Side-chain edits in a minibinder against NinB

The target was the NinB protein from Bradyrhizobium.

Target sequence: MGACVTGILITNDSDRAFLHRMIDEAKIGTMVEMRYEPATDDQRKKMWAMLGEVAEQYQHQGRFYAKEQWKVLMMHACGQEVEFMPSLDGSTFIPYEGRSSKMNSRDMNELLAFIEAWGVQNGVEFKQ

Starting binder sequence: NKALLEAMKKQLEELLEMFGPMEDIIEQFKNDPKFKERYKIARENFARKYKKAREEYEKVVAELEKEEQ

Co-folded model of the target and the binder:
């Protein structure tokens, strides 16, 4: 039958206590992986909607930028990892705007808050 | 080849143009305590990435000039 990939989302002290017991009872050779919950479809839709409003309403020094460019600008300004183009000699790999970083839900919420704060300060009207 | 270098040059020019608004956004939050740590990270990353992008651009331009001589 198909395997169901599950994890324990820590939302309260009870979840934390359960995880402590699991670790205490784990056999030698057990691997433990910890990561934040992935960003949701609703969070991604909100991000693109907000970036669309920025791209439509805001000019930087008389220039409009596409929402994909605004994504890179906002992620970088928010202190999140962004990627650039590969170098000529191949010693580094930083694709220009061509690759979305996968974001967890926590980092996405921070990005959404940053875009909203910046947009409000700069006269962007976010619908909804 | 020349076609590849021209494409890379165009992409690097577009990337370099983005550093202007990128710096302006970063600087708007310079003194915002809510984003203090993120500002430090963004400034450090900006300096490193901008330098790298300029260096790669100069390499591509130099290589194109050699192909045209």
């Amino acid at each position: 039958m198909g395997a169901c990939v599950t994890g324990i989302l820590i939302t309260n002290d009870s979840d934390r206590a359960f995880l402590h017991r699991m670790i205490d009872e784990a056999k030698i050779g057990t691997m433990v992986e910890m990561r934040y919950e992935p960003a949701t479809d609703d969070q991604r839709k909100k991000m693109w909607a907000m970036l669309g409003e920025v791209a439509e309403q805001y000019q930087h020094q008389g220039r409009f930028y596409a929402k994909e460019q605004w994504k890179v600008l906002m992620m970088h300004a928010c202190g999140q990892e962004v990627e650039f183009m590969p170098s000529l000699d191949g010693s580094t790999f930083i694709p220009y705007e061509g690759r979305s970083s996968k974001m967890n839900s926590r980092d996405m919420n921070e990005l959404l808050a940053f875009i909203e704060a910046w947009g409000v300060q700069n006269g962007v009207e976010f619908k909804q | 080849n020349k076609a590849l270098l021209e494409a890379m040059k165009k992409q690097l020019e577009e990337l370099l143009e983005m550093f202007g608004p990128m710096e302006d956004i970063i600087e708007q939050f310079k003194n915002d305590p809510k984003f203090k740590e993120r500002y430090k990270i963004a400034r450090e990353n900006f300096a490193r990435k901008y330098k790298k992008a300029r260096e790669e651009y100069e390499k591509v331009v130099a290589e194109l000039e050699k192909e045209e001589q």

Every structure and outcome described here was computed, so all statements about binding are predictions rather than measurements.

The first candidate combined Glu17 to Gln, in the binder's first helix, with Lys49 to Asp, in its second, and gave a predicted gain. Glu17 had only grazed Arg63 and Tyr65 of the target, whereas Gln17 formed a hydrogen bond with Arg63. Lys49 had rested against target His76 and Phe84; the shorter Asp49 kept the Phe84 contact and hydrogen-bonded to His76, while a backbone hydrogen bond between binder Phe46 and that histidine disappeared. Either new bond may have helped, but their effects could not be separated. This candidate became the template, the best design so far and the basis for further edits.

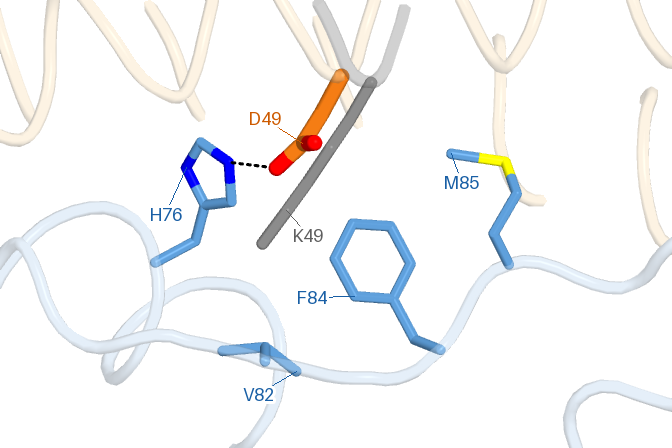
Lys49 to Asp, with the old side chain in gray, the new one in orange, and target residues including His76 and Phe84 in blue. Each close-up shows one of several predicted models, with close polar atoms joined by dashes; a bond that most other predictions lack is treated as absent in the text.

Asn45 to Asp, in the second helix, caused a large predicted loss. The asparagine had lightly brushed target His76, Gly79, Gln80 and Glu81. Aspartate settled against His76, but binder Arg38 lost its salt bridge to target Glu110, and binder Asp49 lost contact with target Phe84. A substitution of almost identical size thus appeared to disturb other parts of the helix, and it was not kept.

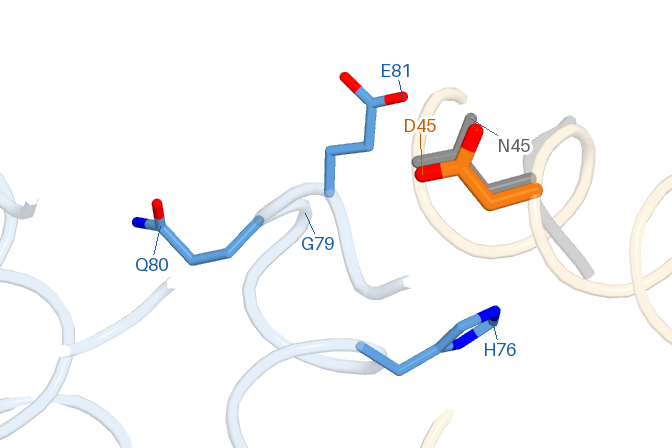
Asn45 to Asp beside target His76, Gly79, Gln80 and Glu81.

Lys52 to Trp, further along that helix, left predicted affinity about the same. Lysine had lain against target Met85, while the indole ring met target Phe84 and Phe93. Contacts of binder Leu12 with target Pro86 and binder Ala53 with target Met85 were lost, perhaps offsetting the new aromatic packing. The template kept its lysine.

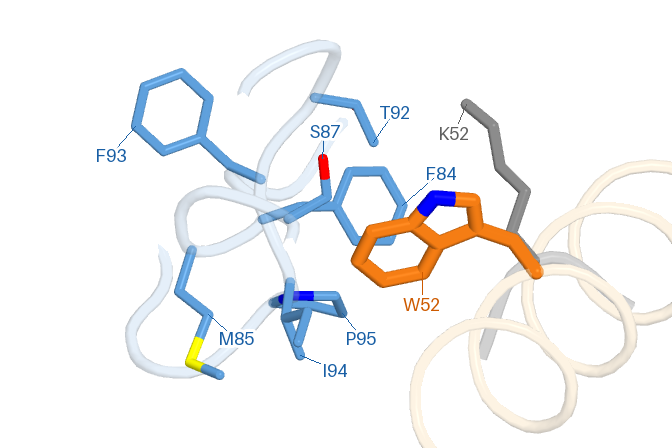
Lys52 to Trp with target residues including Phe84, Met85 and Phe93.

With Gln11 to Leu, in the first helix, the modelled interaction got weaker. Glutamine had skimmed target Pro86, Phe93 and Ile94, but leucine found no lasting partner. Binder Leu15 shifted from target Met85 to Pro95, and binder Leu12 and Ala53 lost their respective contacts with target Pro86 and Met85. The added hydrophobic surface apparently went unused, and the edit was dropped.

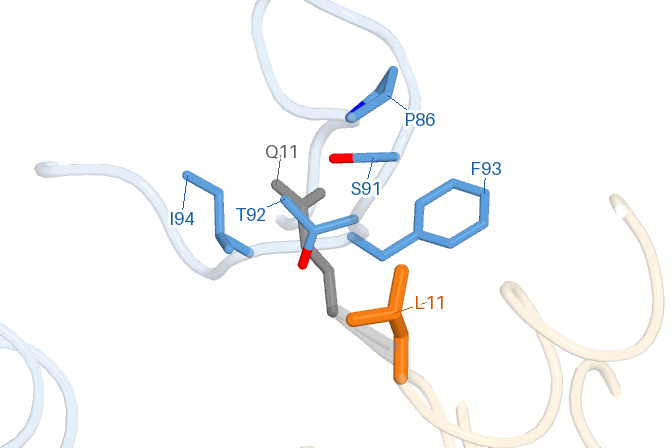
Gln11 to Leu near target Pro86, Phe93 and Ile94.

Asn45 to Thr was strongly disfavored by the calculation and was discarded. Like aspartate, threonine sat more firmly against target His76 than asparagine had, and this time binder Leu15 and Ala53 parted from target Met85. Since threonine is neutral, charge alone could not explain both results at this position. The shape or hydrogen-bonding pattern of the asparagine amide may have mattered more.

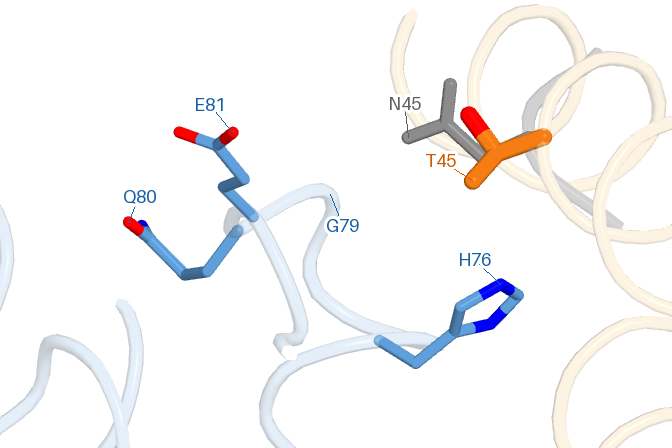
Asn45 to Thr beside target His76, Gly79, Gln80 and Glu81.

Predicted affinity rose with Pro21 to Val, in the first helix. Proline had nestled among target His60, Tyr65 and Leu73; valine kept these partners and also reached Trp70. Its branched hydrocarbon side chain probably filled this largely aromatic pocket better, and unlike proline it supplied a backbone NH for helical hydrogen bonding. Binder Leu12, Leu15 and Ala53 lost their contacts around target Met85 and Pro86, so those contacts were evidently dispensable. This candidate became the template.

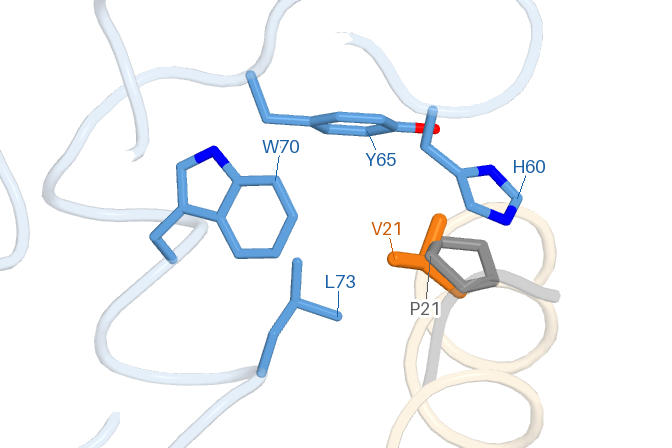
Pro21 to Val among target His60, Tyr65, Trp70 and Leu73.

The next candidate paired Val21 to His with Phe29 to Tyr, both in the first helix, and predicted affinity fell sharply. Histidine retained valine's partners and added target Tyr58. Phe29 had lain against target Phe114, Ala117 and Trp118; of these, tyrosine kept only Phe114, and it also met target Ala77 and hydrogen-bonded to its backbone. Binder Ala42 lost its own contact with Ala77. Both edits put polar groups into largely nonpolar surroundings, so either could have been responsible, and neither was kept.

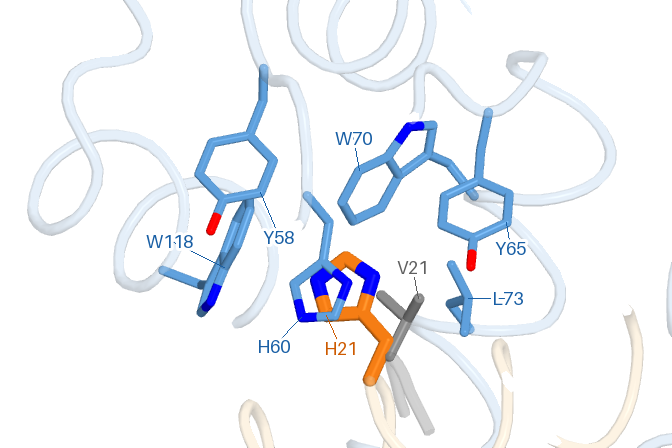
Val21 to His with target residues including Tyr58, His60, Tyr65, Trp70 and Leu73.

Asn45 to Asp was tried again, now on the template containing Val21, and again produced a large predicted loss. Here aspartate only brushed target His76, Gly79 and Gln80, and the salt bridge between binder Arg48 and target Glu81 broke. New contacts of binder Met18 with target Tyr65 and binder Ile25 with target Trp70 did not compensate. Different contacts had suffered in each candidate at position 45, so they offered no single explanation for the preference. Asparagine stayed.

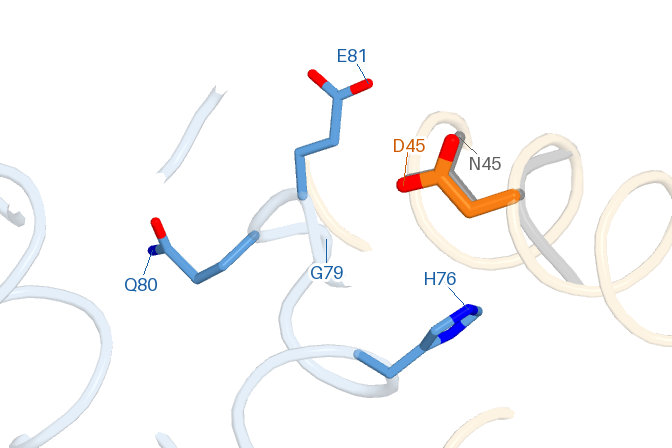
Asn45 to Asp near target His76, Gly79, Gln80 and Glu81.

Gln17 to Ala made no appreciable difference to the modelled interaction, and the template kept glutamine. Alanine gave up the hydrogen bond to target Arg63 and made only glancing contact with Arg63 and Tyr65, so that bond seemed to contribute little. The first candidate's gain might therefore have come from binder Asp49 or from removal of the original Glu17.

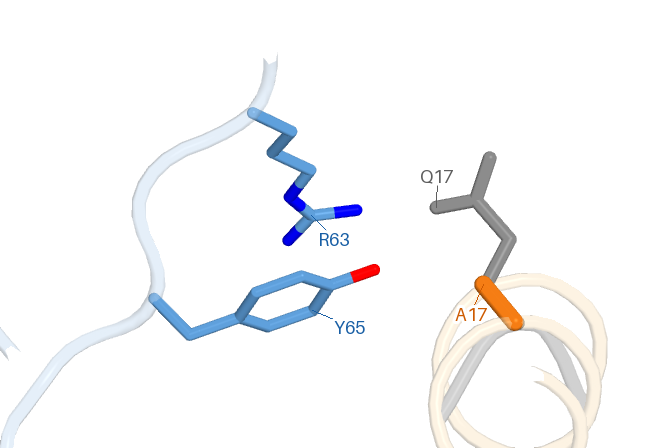
Gln17 to Ala beside target Arg63 and Tyr65.

The calculation disfavored Met18 to Ile, in the first helix. Methionine had stretched across Gln69, Val72 and Leu73 on a target helix. Isoleucine kept Gln69 and Leu73 but exchanged Val72 for Tyr65, while binder Ile25 gained contact with target Trp70. The long, flexible methionine probably followed this surface better than a shorter, branched side chain could, and it was retained.

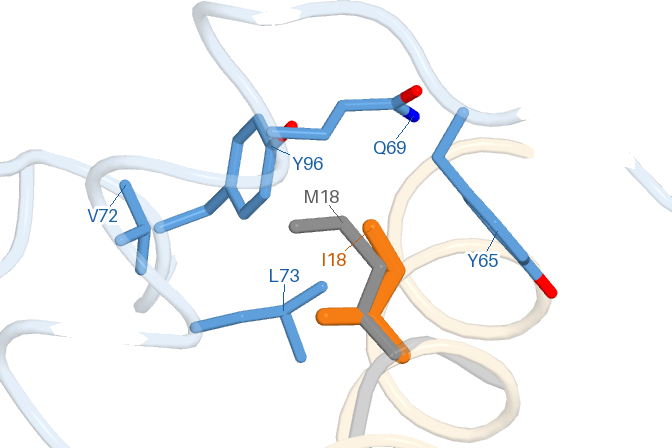
Met18 to Ile with target residues including Tyr65, Gln69, Val72 and Leu73.

Ile26 to Arg, late in the first helix, brought a predicted gain. Both side chains leaned on target Ala77, and arginine formed no salt bridge with the target. The changes lay nearby: binder Ile25 gained contacts with target Trp70, Leu73 and Met74, while binder Gln28 lost its hydrogen bond to target Trp118. Arginine can pack through its aliphatic stem while leaving its charge in water, and it may have let the neighboring isoleucine seat more deeply. This candidate became the template.

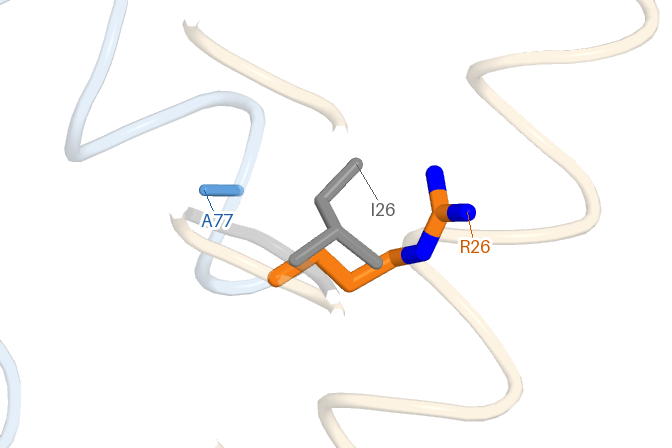
Ile26 to Arg beside target Ala77.

Predicted affinity was essentially unchanged by Ala47 to Lys, in the second helix. Neither residue had a persistent partner on the target. A hydrogen bond between binder Glu14 and target Gln69 disappeared without evident cost, and the edit was not adopted.

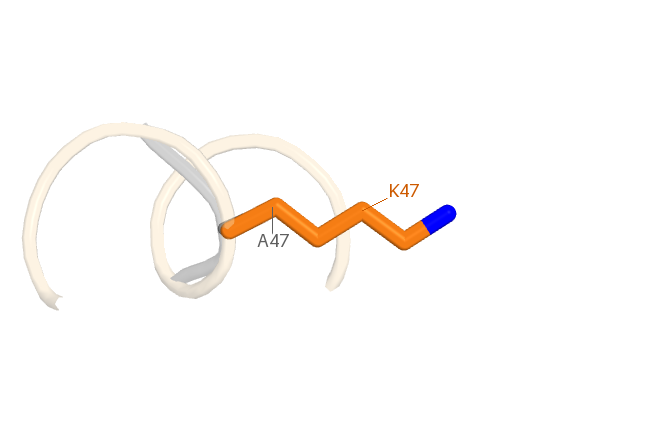
Ala47 to Lys, with no target residue close enough to be drawn.

Glu44 to Lys, a turn earlier in the same helix, was also neutral in the calculation. Neither side chain engaged the target, which probably explained why even a charge reversal was tolerated. The template stayed as it was.

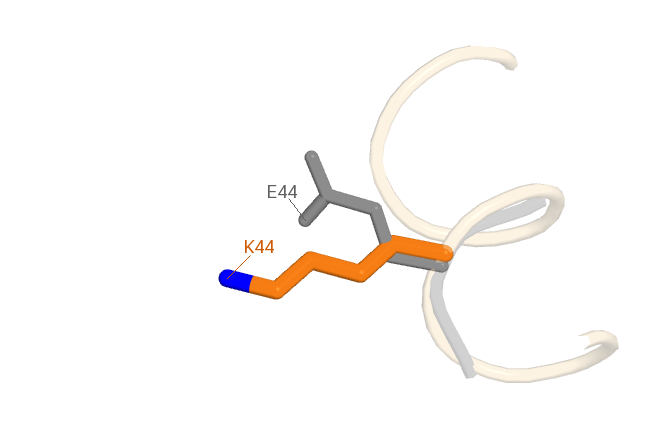
Glu44 to Lys, with no target residue near enough to appear.

Gln11 to Glu gave neither a predicted gain nor a loss. In this template glutamine had no stable contact with the target, whereas glutamate reached target Ile94. A charged side chain against a hydrophobic one would be expected to add little, and the edit was set aside.

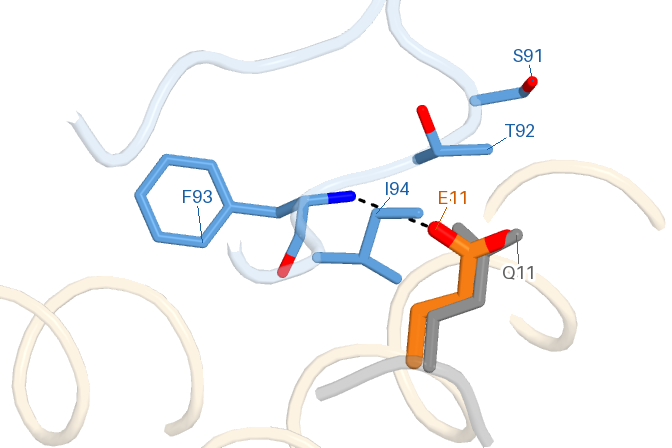
Gln11 to Glu near target Ser91, Thr92, Phe93 and Ile94.

After Ala53 to Ile, in the second helix, the modelled interaction was about as strong as before. The larger side chain, like alanine in this template, found no lasting hold on the target. Binder Arg38 gained a packing contact with target Glu110 to no apparent benefit, and alanine was kept.

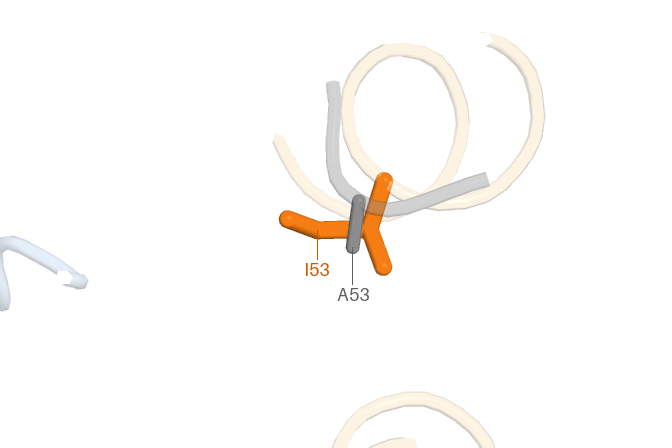
Ala53 to Ile, with no target residue within drawing range.

Leu4 to Glu, near the binder's amino terminus, left predicted affinity level and was not carried forward. Neither residue held onto the target. Binder Met8 lost its contact with target Leu88, suggesting that this peripheral interaction mattered little by itself.

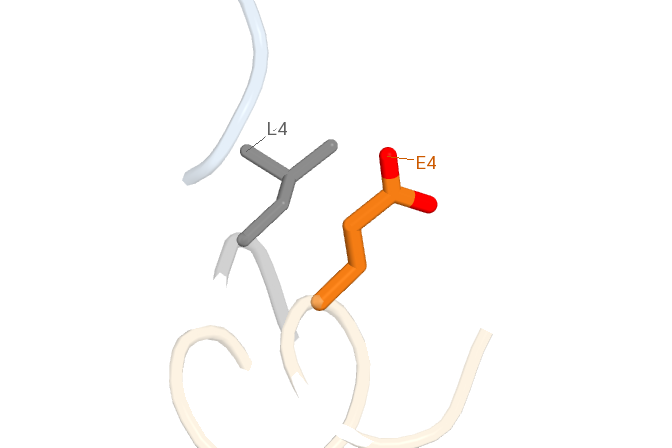
Leu4 to Glu, with no target residue close enough to be shown.

A candidate combining Lys10 to Ala with Gln11 to Glu was neither favored nor disfavored. These first-helix positions lacked consistent target contacts before and after, and the contact with target Ile94 seen for Glu11 alone did not recur. Neither edit entered the template.

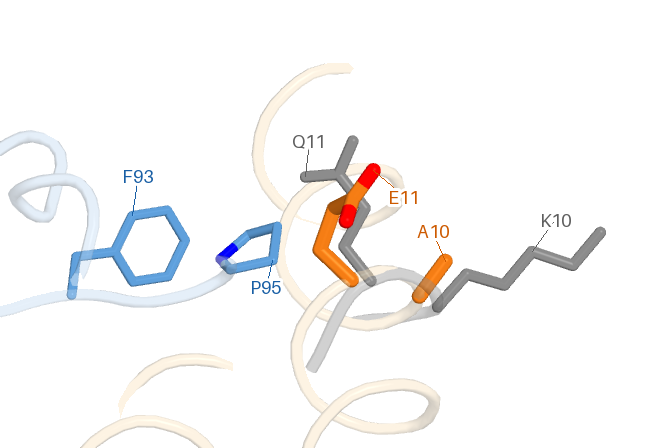
Lys10 to Ala and Gln11 to Glu, with target Phe93 and Pro95.

With Leu15 to Pro, the modelled interaction got much weaker. Leucine had no sustained target contact in this template, and proline merely grazed target Pro95. Elsewhere, binder Met8 left target Leu88, binder Ile25 left target Leu73, and binder Arg38 lost its hydrogen bond to the backbone of target Gly79, although binder Asp24 gained packing against target His60. A proline at this point probably distorted the first helix and displaced distant side chains. The edit was rejected.

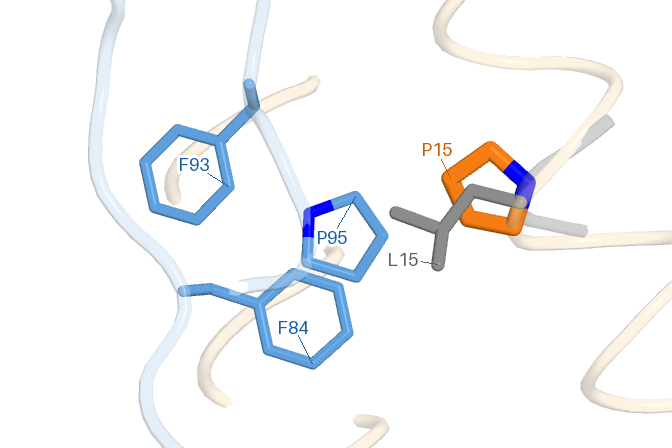
Leu15 to Pro near target Phe84, Phe93 and Pro95.

Ala42 to Ile, in the second helix, led to a large predicted loss. Alanine had fitted against target Ala77, and isoleucine extended to Cys78 and Gly79 as well. Binder Asp24 gained packing against target His60, and binder Gln28 and Arg38 gained hydrogen bonds to target Trp118 and the Cys78 backbone, respectively. However, binder Ile25 lost target Trp70 and Leu73, and binder Arg26 lost target Ala77. The extra bulk seemed to wedge the first helix out of its hydrophobic seat, and alanine was retained.

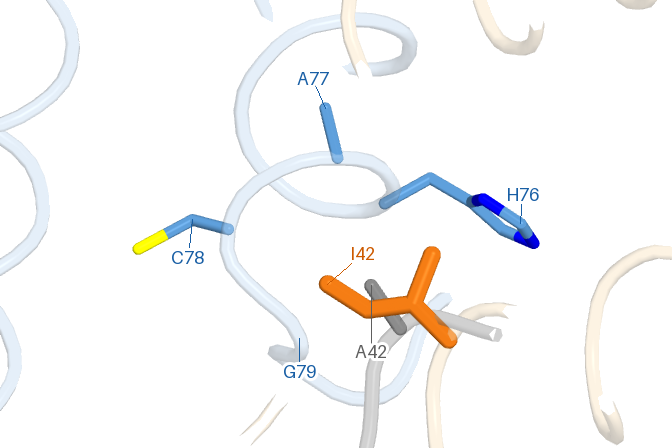
Ala42 to Ile beside target His76, Ala77, Cys78 and Gly79.

The best design overall carried Glu17 to Gln, Pro21 to Val, Ile26 to Arg and Lys49 to Asp. It showed a large predicted gain over the starting binder, and its interface was modelled with confidence.

Final binder sequence: NKALLEAMKKQLEELLQMFGVMEDIREQFKNDPKFKERYKIARENFARDYKKAREEYEKVVAELEKEEQ

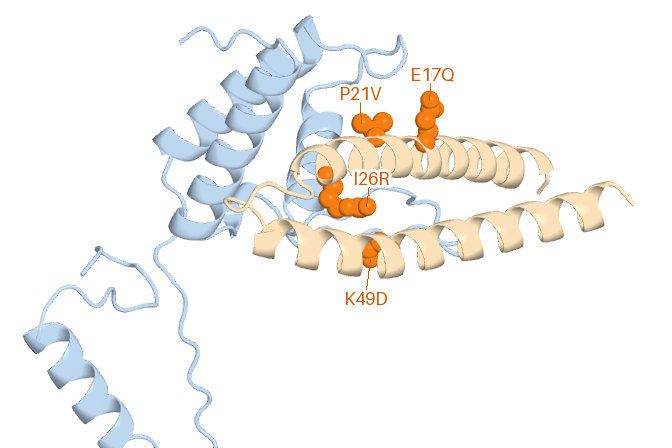
The whole final complex, with the target in pale blue, the binder in pale orange, and the side chains that differ from the start as orange spheres.

Taken together, the predictions favored a binder whose first helix presented a closely fitted nonpolar face to NinB. This meant a flexible methionine at position 18 across target Gln69, Val72 and Leu73, and a compact valine at 21 among target His60, Tyr65, Trp70 and Leu73. Binder Ile25, which was never edited, lay at the center, against target Trp70, Leu73, Met74, Ala77, Phe114 and Trp118, while binder Phe29 and Phe35 covered the target helix around Phe114 and Ala117. Arginine was preferred to isoleucine at binder position 26, possibly through its effect on Ile25.

Around this core, the favored design placed polar side chains: binder Arg38 and Arg48 formed salt bridges with target Glu110 and Glu81, and binder Asp49 hydrogen-bonded to target His76, although none was tested alone. The calculation preferred a small alanine at binder position 42 and asparagine at 45, and was indifferent to the edits tried at outlying positions such as 4, 44, 47 and 53. It disfavored proline at 15, bulk at 42, aspartate or threonine at 45, isoleucine at 18, leucine at 11, and the pairing of more polar rings at 21 and 29. Added contacts brought no predicted benefit when they came at the expense of the central hydrophobic fit.